# Antibody Fv variants against an Agrobacterium DUF982 protein

The starting design is a 223-residue antibody Fv, modelled against a largely helical surface of a DUF982 domain-containing protein from Agrobacterium.

Target sequence: MSGPSARWSAPVEFNFPSNGSYEVGGPFEALVHMTEQWPAVQGPNFVRARSACRAALAGHKSVDDARTAFEAAVAEARHRH

Starting design: VH: QVQLQESGPGLVKPSETLSLTCTVSGFPVSSADNHWVRQAPGKGLEWLGVISKSGSTNYNTPFTSRLTISVDTSKNQFSLKLSSVTAADTAVYYCARDLKATIKHWGQGTLVTVSS VL: EIVLTQSPDFQSVTPKEKVTITCRASQSVVIYVHWYQQKPDQSPKLLIKHIKILLSGIPSRFSGSGSGTDFTLTINSLEAEDAATYYCQQNEGKPYTFGQGTKLEIK

Structure prediction before any mutation:
């Protein structure tokens, strides 16, 4: 399932220590989160996740690939903070 | 809260430089990307350019040779200079503050008229 | 450069009616399309960010939708205070651009 309104079968749930917990249900919400609520230090997995979520919204990448990339970016952000 | 206020001469002669300053209050000028947008009388909004938090600038294509945006952190201001103006540069000029990739806070605007 | 073309340029509308304003982009836009309201002699006011996210304090009668090149602002039941000019704006690519505006008047 791809496209602008696509959702993941299960949301990605995570927390950042200073911001509390989040539940992100698809690539659109992931991009908003990465734009507005991401920690200042951003690594290579952040770049990959942003690209994958953009591609999934455009219908050029599977939502599953975008979910995997977003999970890696979340893990990266947690290790750096 | 965040407030932006444009200031500068309301009348500029052709071929001279239009110079405006935006005074930011409530937050440091360096905490956001800062934009200039203008609107000719009766016309739509036109993006002029931005100075980023890091001091990098990006200007709309027609203005790359004439436009300078700069910041003065000690005065909590950012500024616009537009050289070689003509009557086509008559507009209301807005400064605006960009948070989280969204231009949200706007000054009240100041009319600049280019006339002999 | 991403050109935004709004439709209609002007619309005279009866209160309580549904209003739809469209914004067509010359290139695909992923999420960075926003809607502004501007009343005479006032600064623009951000209504909707990122296609469909309503800003705090904006009435729920406003909504946004769309994807790709086609985006829509909807006012579900027009109020007299909604008479204004509406602009879409993109910052998916530089230069940032605005639509030409849609003026709404009350009949």
């Amino acid at each position: 399932m791809s496209g602008p309104s696509a959702r993941w079968s299960a949301p990605v749930e995570f927390n950042f220590p200073s911001n509390g917990s989040y539940e992100v249900g698809g690539p659109f919400e992931a991009l908003v989160h990465m734009t507005e609520q991401w920690p200042a230090v951003q690594g290579p997995n952040f770049v990959r996740a942003r690209s994958a979520c953009r591609a999934a919204l455009a219908g050029h990448k599977s939502v599953d690939d975008a979910r995997t990339a977003f999970e890696a970016a979340v893990a990266e952000a947690r290790h750096r903070h | 809260q965040v407030q932006l206020q444009e200031s500068g001469p309301g009348l500029v002669k052709p071929s001279e430089t239009l110079s405006l300053t935006c005074t930011v209050s409530g937050f440091p000028v360096s905490s956001a990307d800062n934009h200039w947008v203008r609107q000719a009388p009766g016309k739509g909004l036109e993006w002029l350019g931005v100075i980023s938090k890091s001091g990098s600038t990006n200007y709309n294509t027609p203005f790359t040779s004439r436009l300078t945006i700069s910041v003065d952190t000690s005065k909590n201001q950012f500024s616009l200079k537009l050289s070689s103006v003509t009557a086509a540069d008559t507009a209301v000029y807005y400064c605006a503050r960009d948070l989280k990739a969204t231009i949200k806070h706007w000054g009240q605007g100041t009319l600049v008229t280019v006339s002999s | 450069e991403i050109v935004l073309t709004q439709s209609p340029d002007f619309q005279s509308v009866t209160p309580k009616e549904k209003v739809t304003i469209t914004c067509r982009a010359s290139q695909s836009v992923v999420i960075y399309v926003h809607w502004y309201q501007q009343k005479p002699d006032q600064s623009p006011k951000l209504l909707i960010k990122h296609i469909k996210i309503l800003l705090s304090g904006i009435p729920s009668r406003f909504s946004g939708s769309g994807s790709g090149t086609d985006f829509t602002l909807t006012i579900n039941s027009l109020e007299a205070e909604d008479a204004a000019t509406y602009y879409c704006q993109q910052n998916e690519g530089k230069p940032y651009t605005f639509g030409q505006g849609t003026k709404l008047e009350i009949k």

All structures and outcomes here are computed predictions, and no binding has been measured. Residues are numbered sequentially along each chain, not by an antibody convention.

The light chain supplies most of the interface. In CDR-L1, V30 lies against target R54 and L57, I31 meets target F28 and L31, and Y32 hydrogen-bonds to target T35. In CDR-L2, H50, K52 and I53 together cover target F28 and V32. Target E36 is met by light-chain K49 and H50 and by heavy-chain K100. Light-chain E92 pairs with target R54, and light-chain S67 touches target P4.

Each candidate adds one mutation to the reference, meaning the best design so far, and is compared with it.

## Positions facing target R54 and E36

Light-chain V30→D is predicted to destabilize the complex severely. Valine rests against target R54 and L57, whereas the aspartate candidate cannot be placed reliably on the target. An acid might seem a natural partner for arginine, but this site probably calls for a compact nonpolar group beside the leucine and the arginine's hydrocarbon stem.

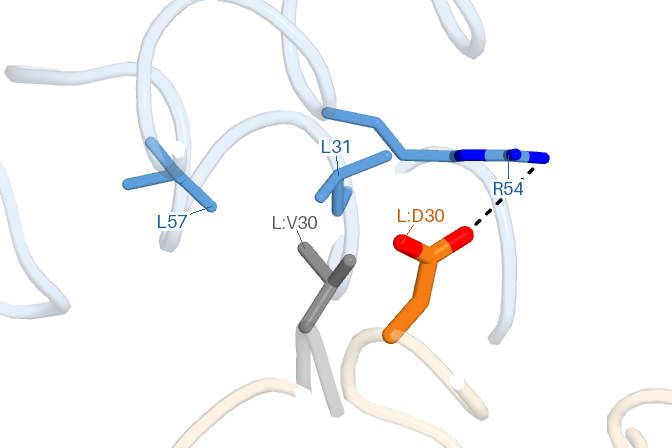
Light-chain V30→D, with the old side chain in gray, the new one in orange, and target L31, R54 and L57 in blue. Each close-up shows one of several predicted models, with close polar atoms joined by dashes; only those that persist from model to model count as bonds in the text.

Heavy-chain K100→Y, in CDR-H3, is predicted to be very harmful. The lysine lies along target E36, and with tyrosine the binding geometry becomes uncertain. No salt bridge is modelled for this lysine, though its charge and flexibility may both suit an acidic neighbour.

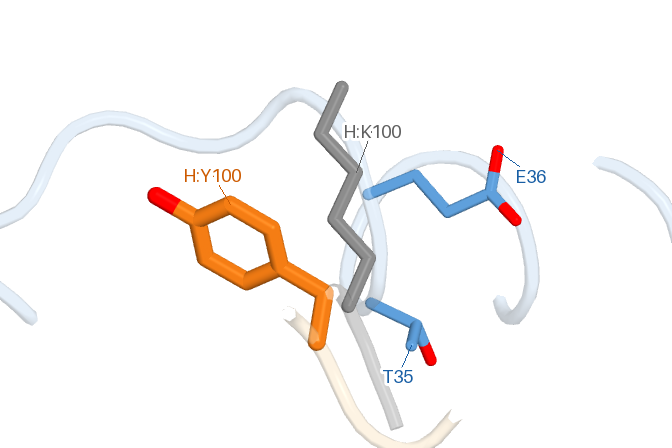
Heavy-chain K100→Y, superimposed on the reference pose, with target T35 and E36.

At the same position, heavy-chain K100→N is predicted to be highly damaging. The lysine contact with target E36 gives way to an interface that cannot be resolved. Asparagine is small and polar, so bulk alone is unlikely to explain both losses; a shared feature is removal of the long, positive side chain.

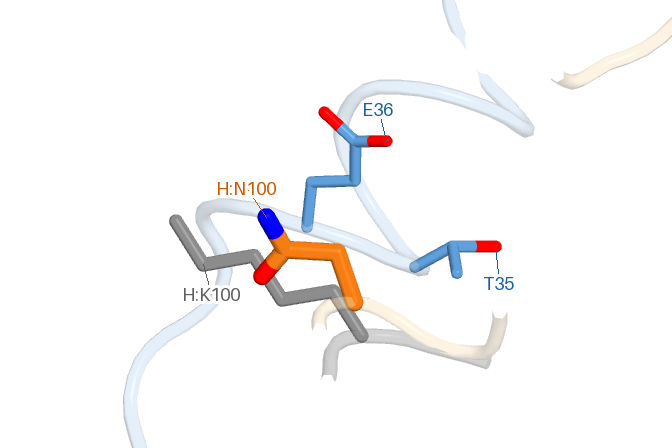
Heavy-chain K100→N, overlaid on the reference pose, beside target T35 and E36.

The light-chain mutation H50→R is predicted to destabilize the complex greatly. Histidine touches target V32 and hydrogen-bonds to target E36, while arginine yields no dependable arrangement. Positive charge near E36 is apparently not enough, and the compact ring may be needed to serve both neighbours.

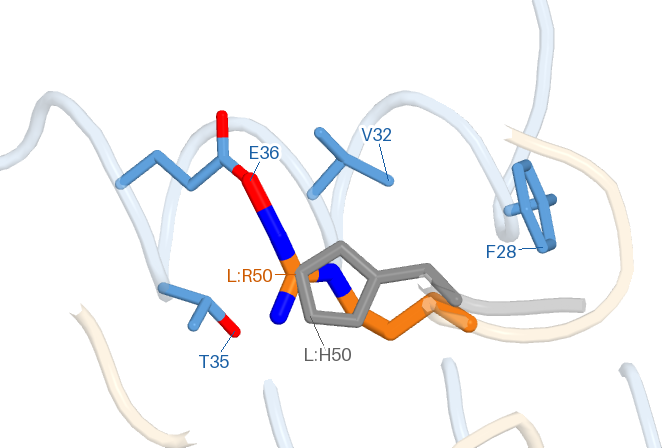
Light-chain H50→R among target F28, V32, T35 and E36.

In CDR-L3, light-chain E92→Y is predicted to be harmful. It removes the salt bridge to target R54 and leaves the placement of the Fv in doubt. Aromatic rings can stack against arginine, but that possibility does not seem to compensate for the lost charge pair.

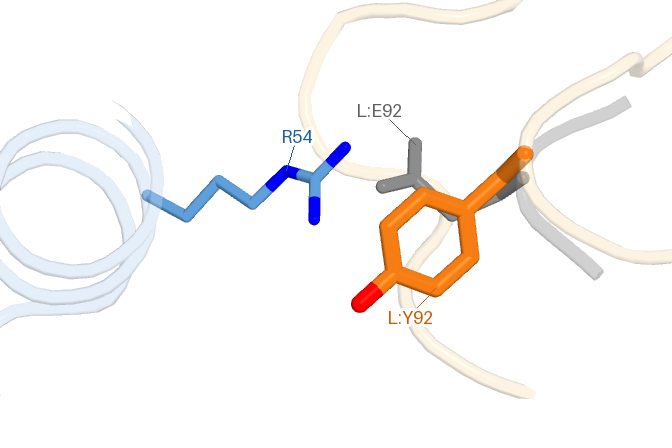
Light-chain E92→Y next to target R54.

## CDR-L1 and the target helices

Light-chain Y32→K is predicted to be severely damaging. Tyrosine leans on target T35 and hydrogen-bonds to it, but the lysine candidate has no well-defined binding mode. One plausible cause is the introduction of a positive charge in the vicinity of target R54.

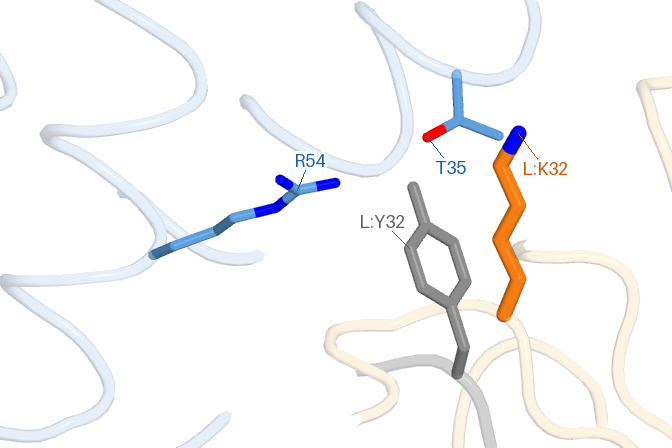
Light-chain Y32→K with target T35 and R54.

Lengthening the side chain through light-chain V30→L is predicted to be very harmful. Valine's fit against target R54 and L57 is replaced by an unreliable docking. Leucine remains hydrophobic, so this result and the aspartate result together suggest that the site depends on valine's small, β-branched shape.

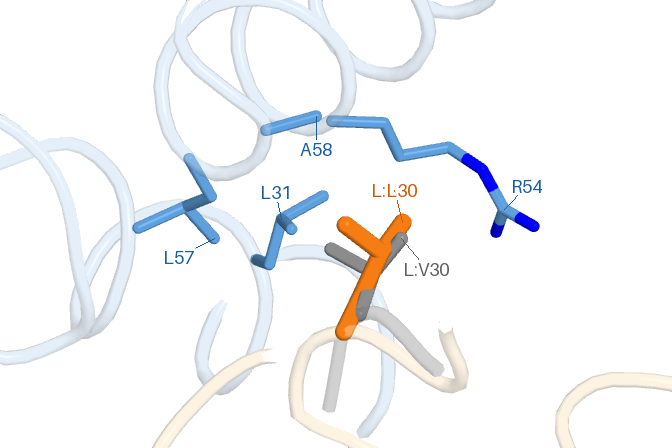
Light-chain V30→L near target L31, R54, L57 and A58.

Shortening the side chain through light-chain Y32→S is predicted to stabilize the complex. Serine gives up both the hydrogen bond and the packing with target T35 and makes no lasting contact of its own, while light-chain I31 gains contact with target V32. The tyrosine may therefore have cost more in fit than its hydrogen bond returned. This candidate becomes the reference, and S32 is carried forward.

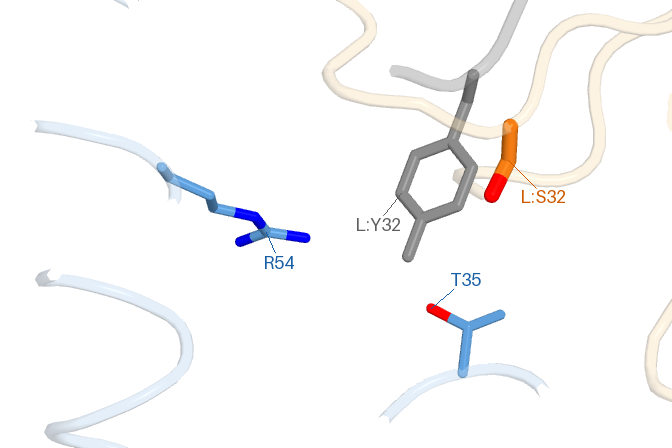
Light-chain Y32→S with target T35 and R54.

## CDR-L2 near target F28, and CDR-H3

Light-chain K52→L is predicted to be harmless, with no clear gain. Lysine lies against target F28; leucine keeps that contact and also reaches target P4. The added nonpolar contact brings no evident benefit, and the reference keeps its lysine.

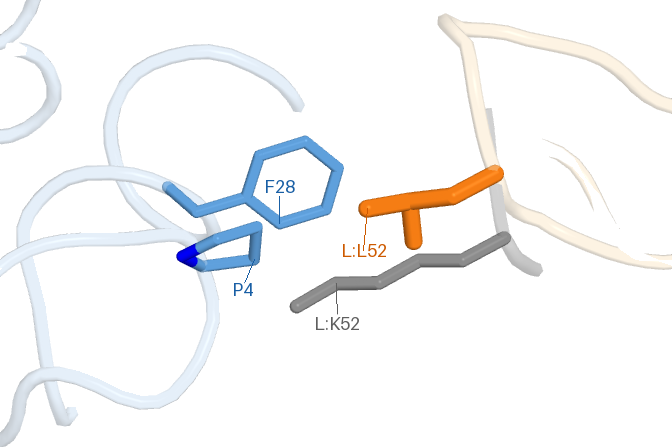
Light-chain K52→L beside target P4 and F28.

Heavy-chain K100→T is predicted to destabilize the complex sharply. Without the lysine that meets target E36, the Fv has no trustworthy orientation. Tyrosine, asparagine and threonine differ widely in shape but are all neutral, which supports a role for lysine's charge, its flexible reach, or both.

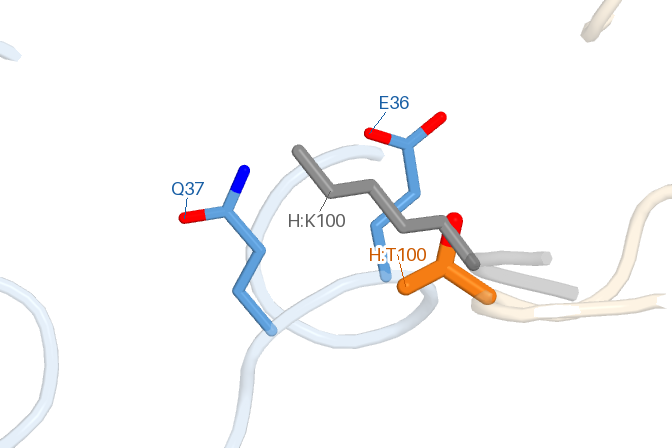
Heavy-chain K100→T, placed on the reference pose, with target E36 and Q37.

The mutation K52→H in the light chain is predicted to be tolerated, leaving the candidate about level with the reference. Histidine preserves the contact with target F28, which gains light-chain I51 as a neighbour and loses light-chain I53. This looks like an even exchange around the ring, and the mutation is not retained.

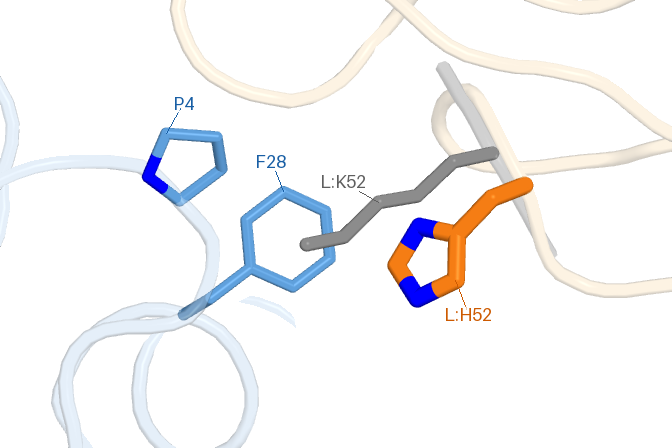
Light-chain K52→H beside target P4 and F28.

Heavy-chain L99→H is predicted to be advantageous. Neither side chain touches the target consistently, so direct contacts do not explain the gain. Nearby heavy-chain A101 now meets target T35, which may reflect a shift in the conformation of CDR-H3. The new reference carries heavy-chain H99 together with light-chain S32.

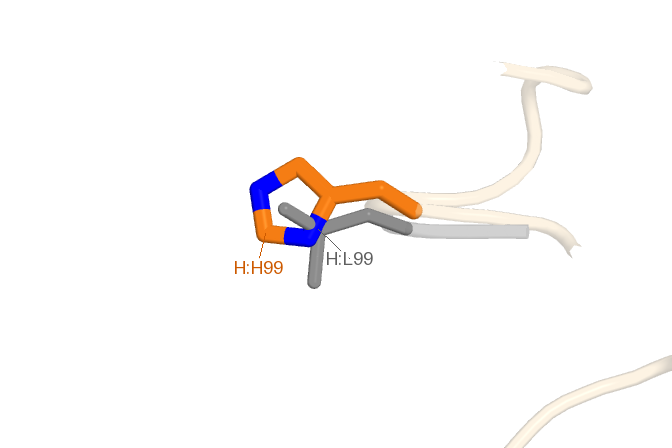
Heavy-chain L99→H, with no target residue near enough to be drawn.

On this background, light-chain K52→Y is predicted to be damaging. Tyrosine retains the contact with target F28 and adds target P4, just as the tolerated leucine does, so the contacts leave the difference unexplained. The larger ring may be harder to accommodate, although the reference has also changed between the two comparisons.

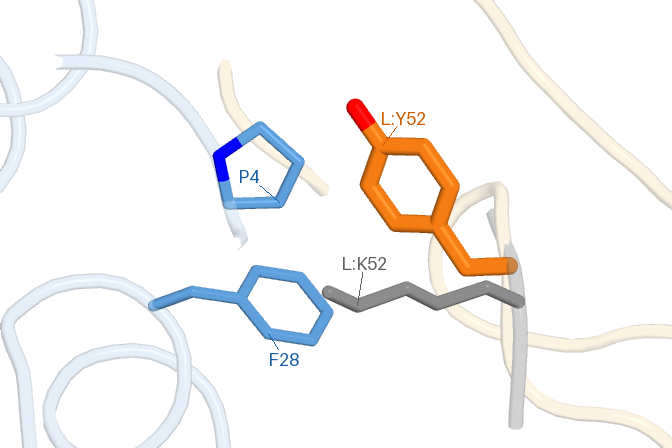
Light-chain K52→Y beside target P4 and F28.

## The light chain along the target helix from F28 to E36

Light-chain H50→Q is predicted to be highly harmful. In the reference, histidine sits against target V32 and E36 and hydrogen-bonds to the latter; with glutamine, no credible interface emerges. Glutamine and arginine can both donate hydrogen bonds, so their results suggest that the shape of the imidazole ring matters too.

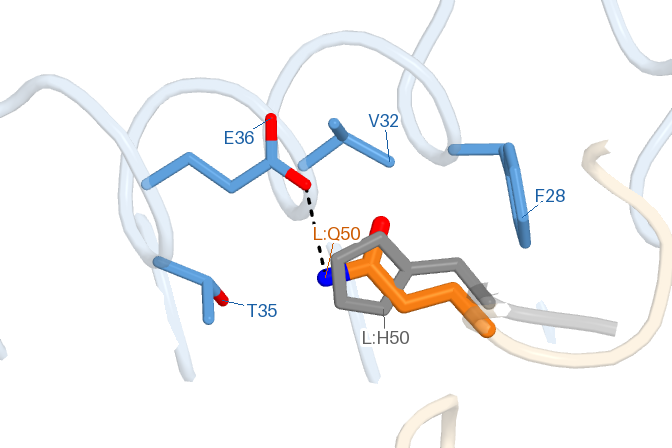
Light-chain H50→Q among target F28, V32, T35 and E36.

A charge reversal in the framework, light-chain K49→E, is predicted to destabilize the complex strongly. Lysine forms a salt bridge with target E36, and the glutamate candidate cannot be positioned with any certainty. The likely reason is that an attraction has become a repulsion between two acids.

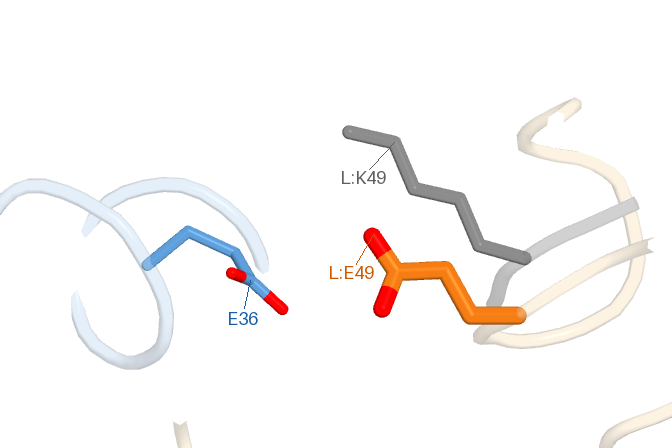
Light-chain K49→E next to target E36.

Light-chain I53→E is predicted to be harmful. Isoleucine covers target F28 and V32, whereas glutamate loses those contacts and brings its negative charge close to target E36. Lost hydrophobic packing and charge repulsion probably both contribute, and the reference is unchanged.

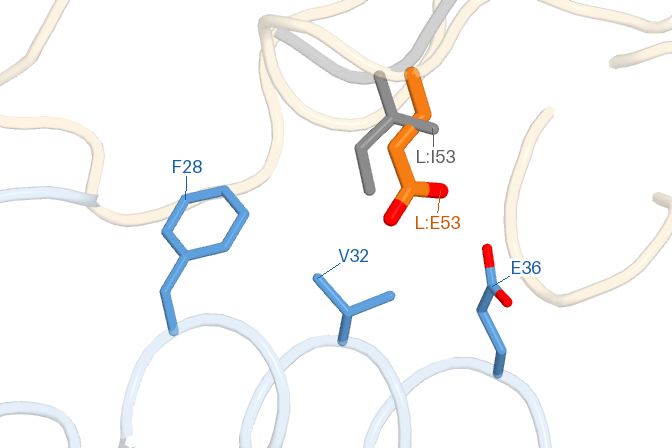
Light-chain I53→E with target F28, V32 and E36.

Light-chain S32→F is predicted to be helpful. Where serine has no persistent partner, phenylalanine settles against target L31 and T35. Elsewhere, heavy-chain A101 leaves target T35, light-chain I31 leaves target V32, and light-chain H50 loses its packing with target E36 while keeping the hydrogen bond. Since serine outranks tyrosine, the ring may be useful only without a hydroxyl that constrains its placement. That inference is indirect, because heavy-chain H99 entered between the comparisons. F32 replaces S32 in the reference.

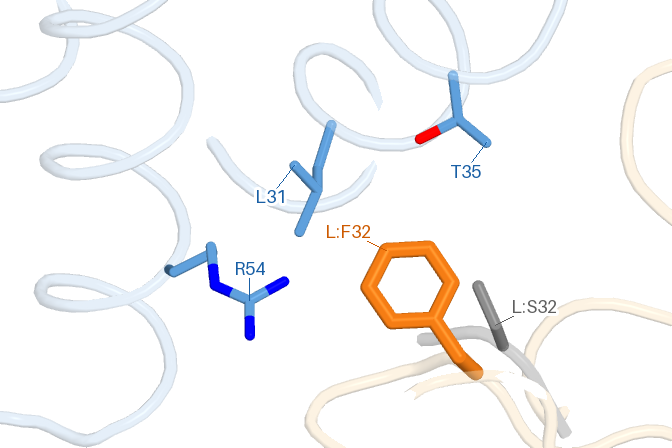
Light-chain S32→F with target L31, T35 and R54.

## The interface as a whole

The best design in the series differs from the start by heavy-chain L99→H and light-chain Y32→F. Together, these mutations are predicted to stabilize the complex greatly, and the interface is modelled with confidence.

Final design: VH: QVQLQESGPGLVKPSETLSLTCTVSGFPVSSADNHWVRQAPGKGLEWLGVISKSGSTNYNTPFTSRLTISVDTSKNQFSLKLSSVTAADTAVYYCARDHKATIKHWGQGTLVTVSS VL: EIVLTQSPDFQSVTPKEKVTITCRASQSVVIFVHWYQQKPDQSPKLLIKHIKILLSGIPSRFSGSGSGTDFTLTINSLEAEDAATYYCQQNEGKPYTFGQGTKLEIK

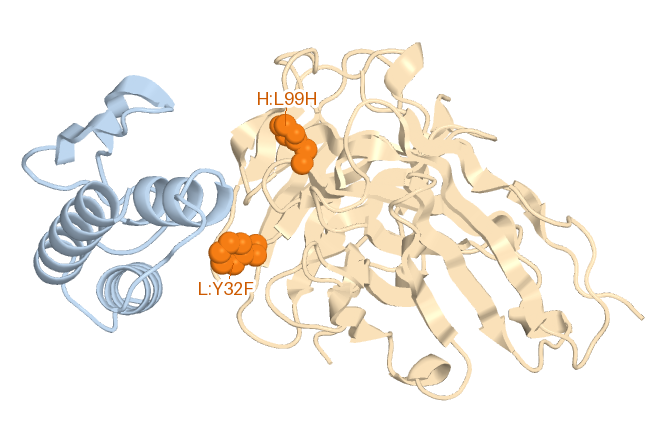
The whole final complex, with the target in pale blue, the Fv in pale orange, and the side chains at heavy-chain L99→H and light-chain Y32→F as orange spheres.

The predictions favor a binder that covers target F28, L31, V32 and T35 with mostly nonpolar side chains: isoleucine at light-chain positions 31 and 53, and phenylalanine at light-chain position 32. Around target E36, they favor the salt bridge from light-chain K49, the hydrogen-bonding ring of light-chain H50, and the long, positive side chain of heavy-chain K100. Target R54 is best served by a compact valine at light-chain position 30 and an acid at light-chain position 92.

Histidine is preferred to leucine at heavy-chain position 99, apparently through an indirect effect. Light-chain position 52 is more permissive. Its lysine touches target F28 and, in the final model, hydrogen-bonds to the backbone of target P4, but leucine and histidine do about as well in an earlier background.

The predictions argue against acids at light-chain positions 30, 49 and 53, lysine at light-chain position 32, tyrosine at light-chain positions 52 and 92, and neutral replacements for heavy-chain K100. They also disfavor substitutes that keep the general chemistry but alter the shape, such as leucine for light-chain V30 or glutamine and arginine for light-chain H50.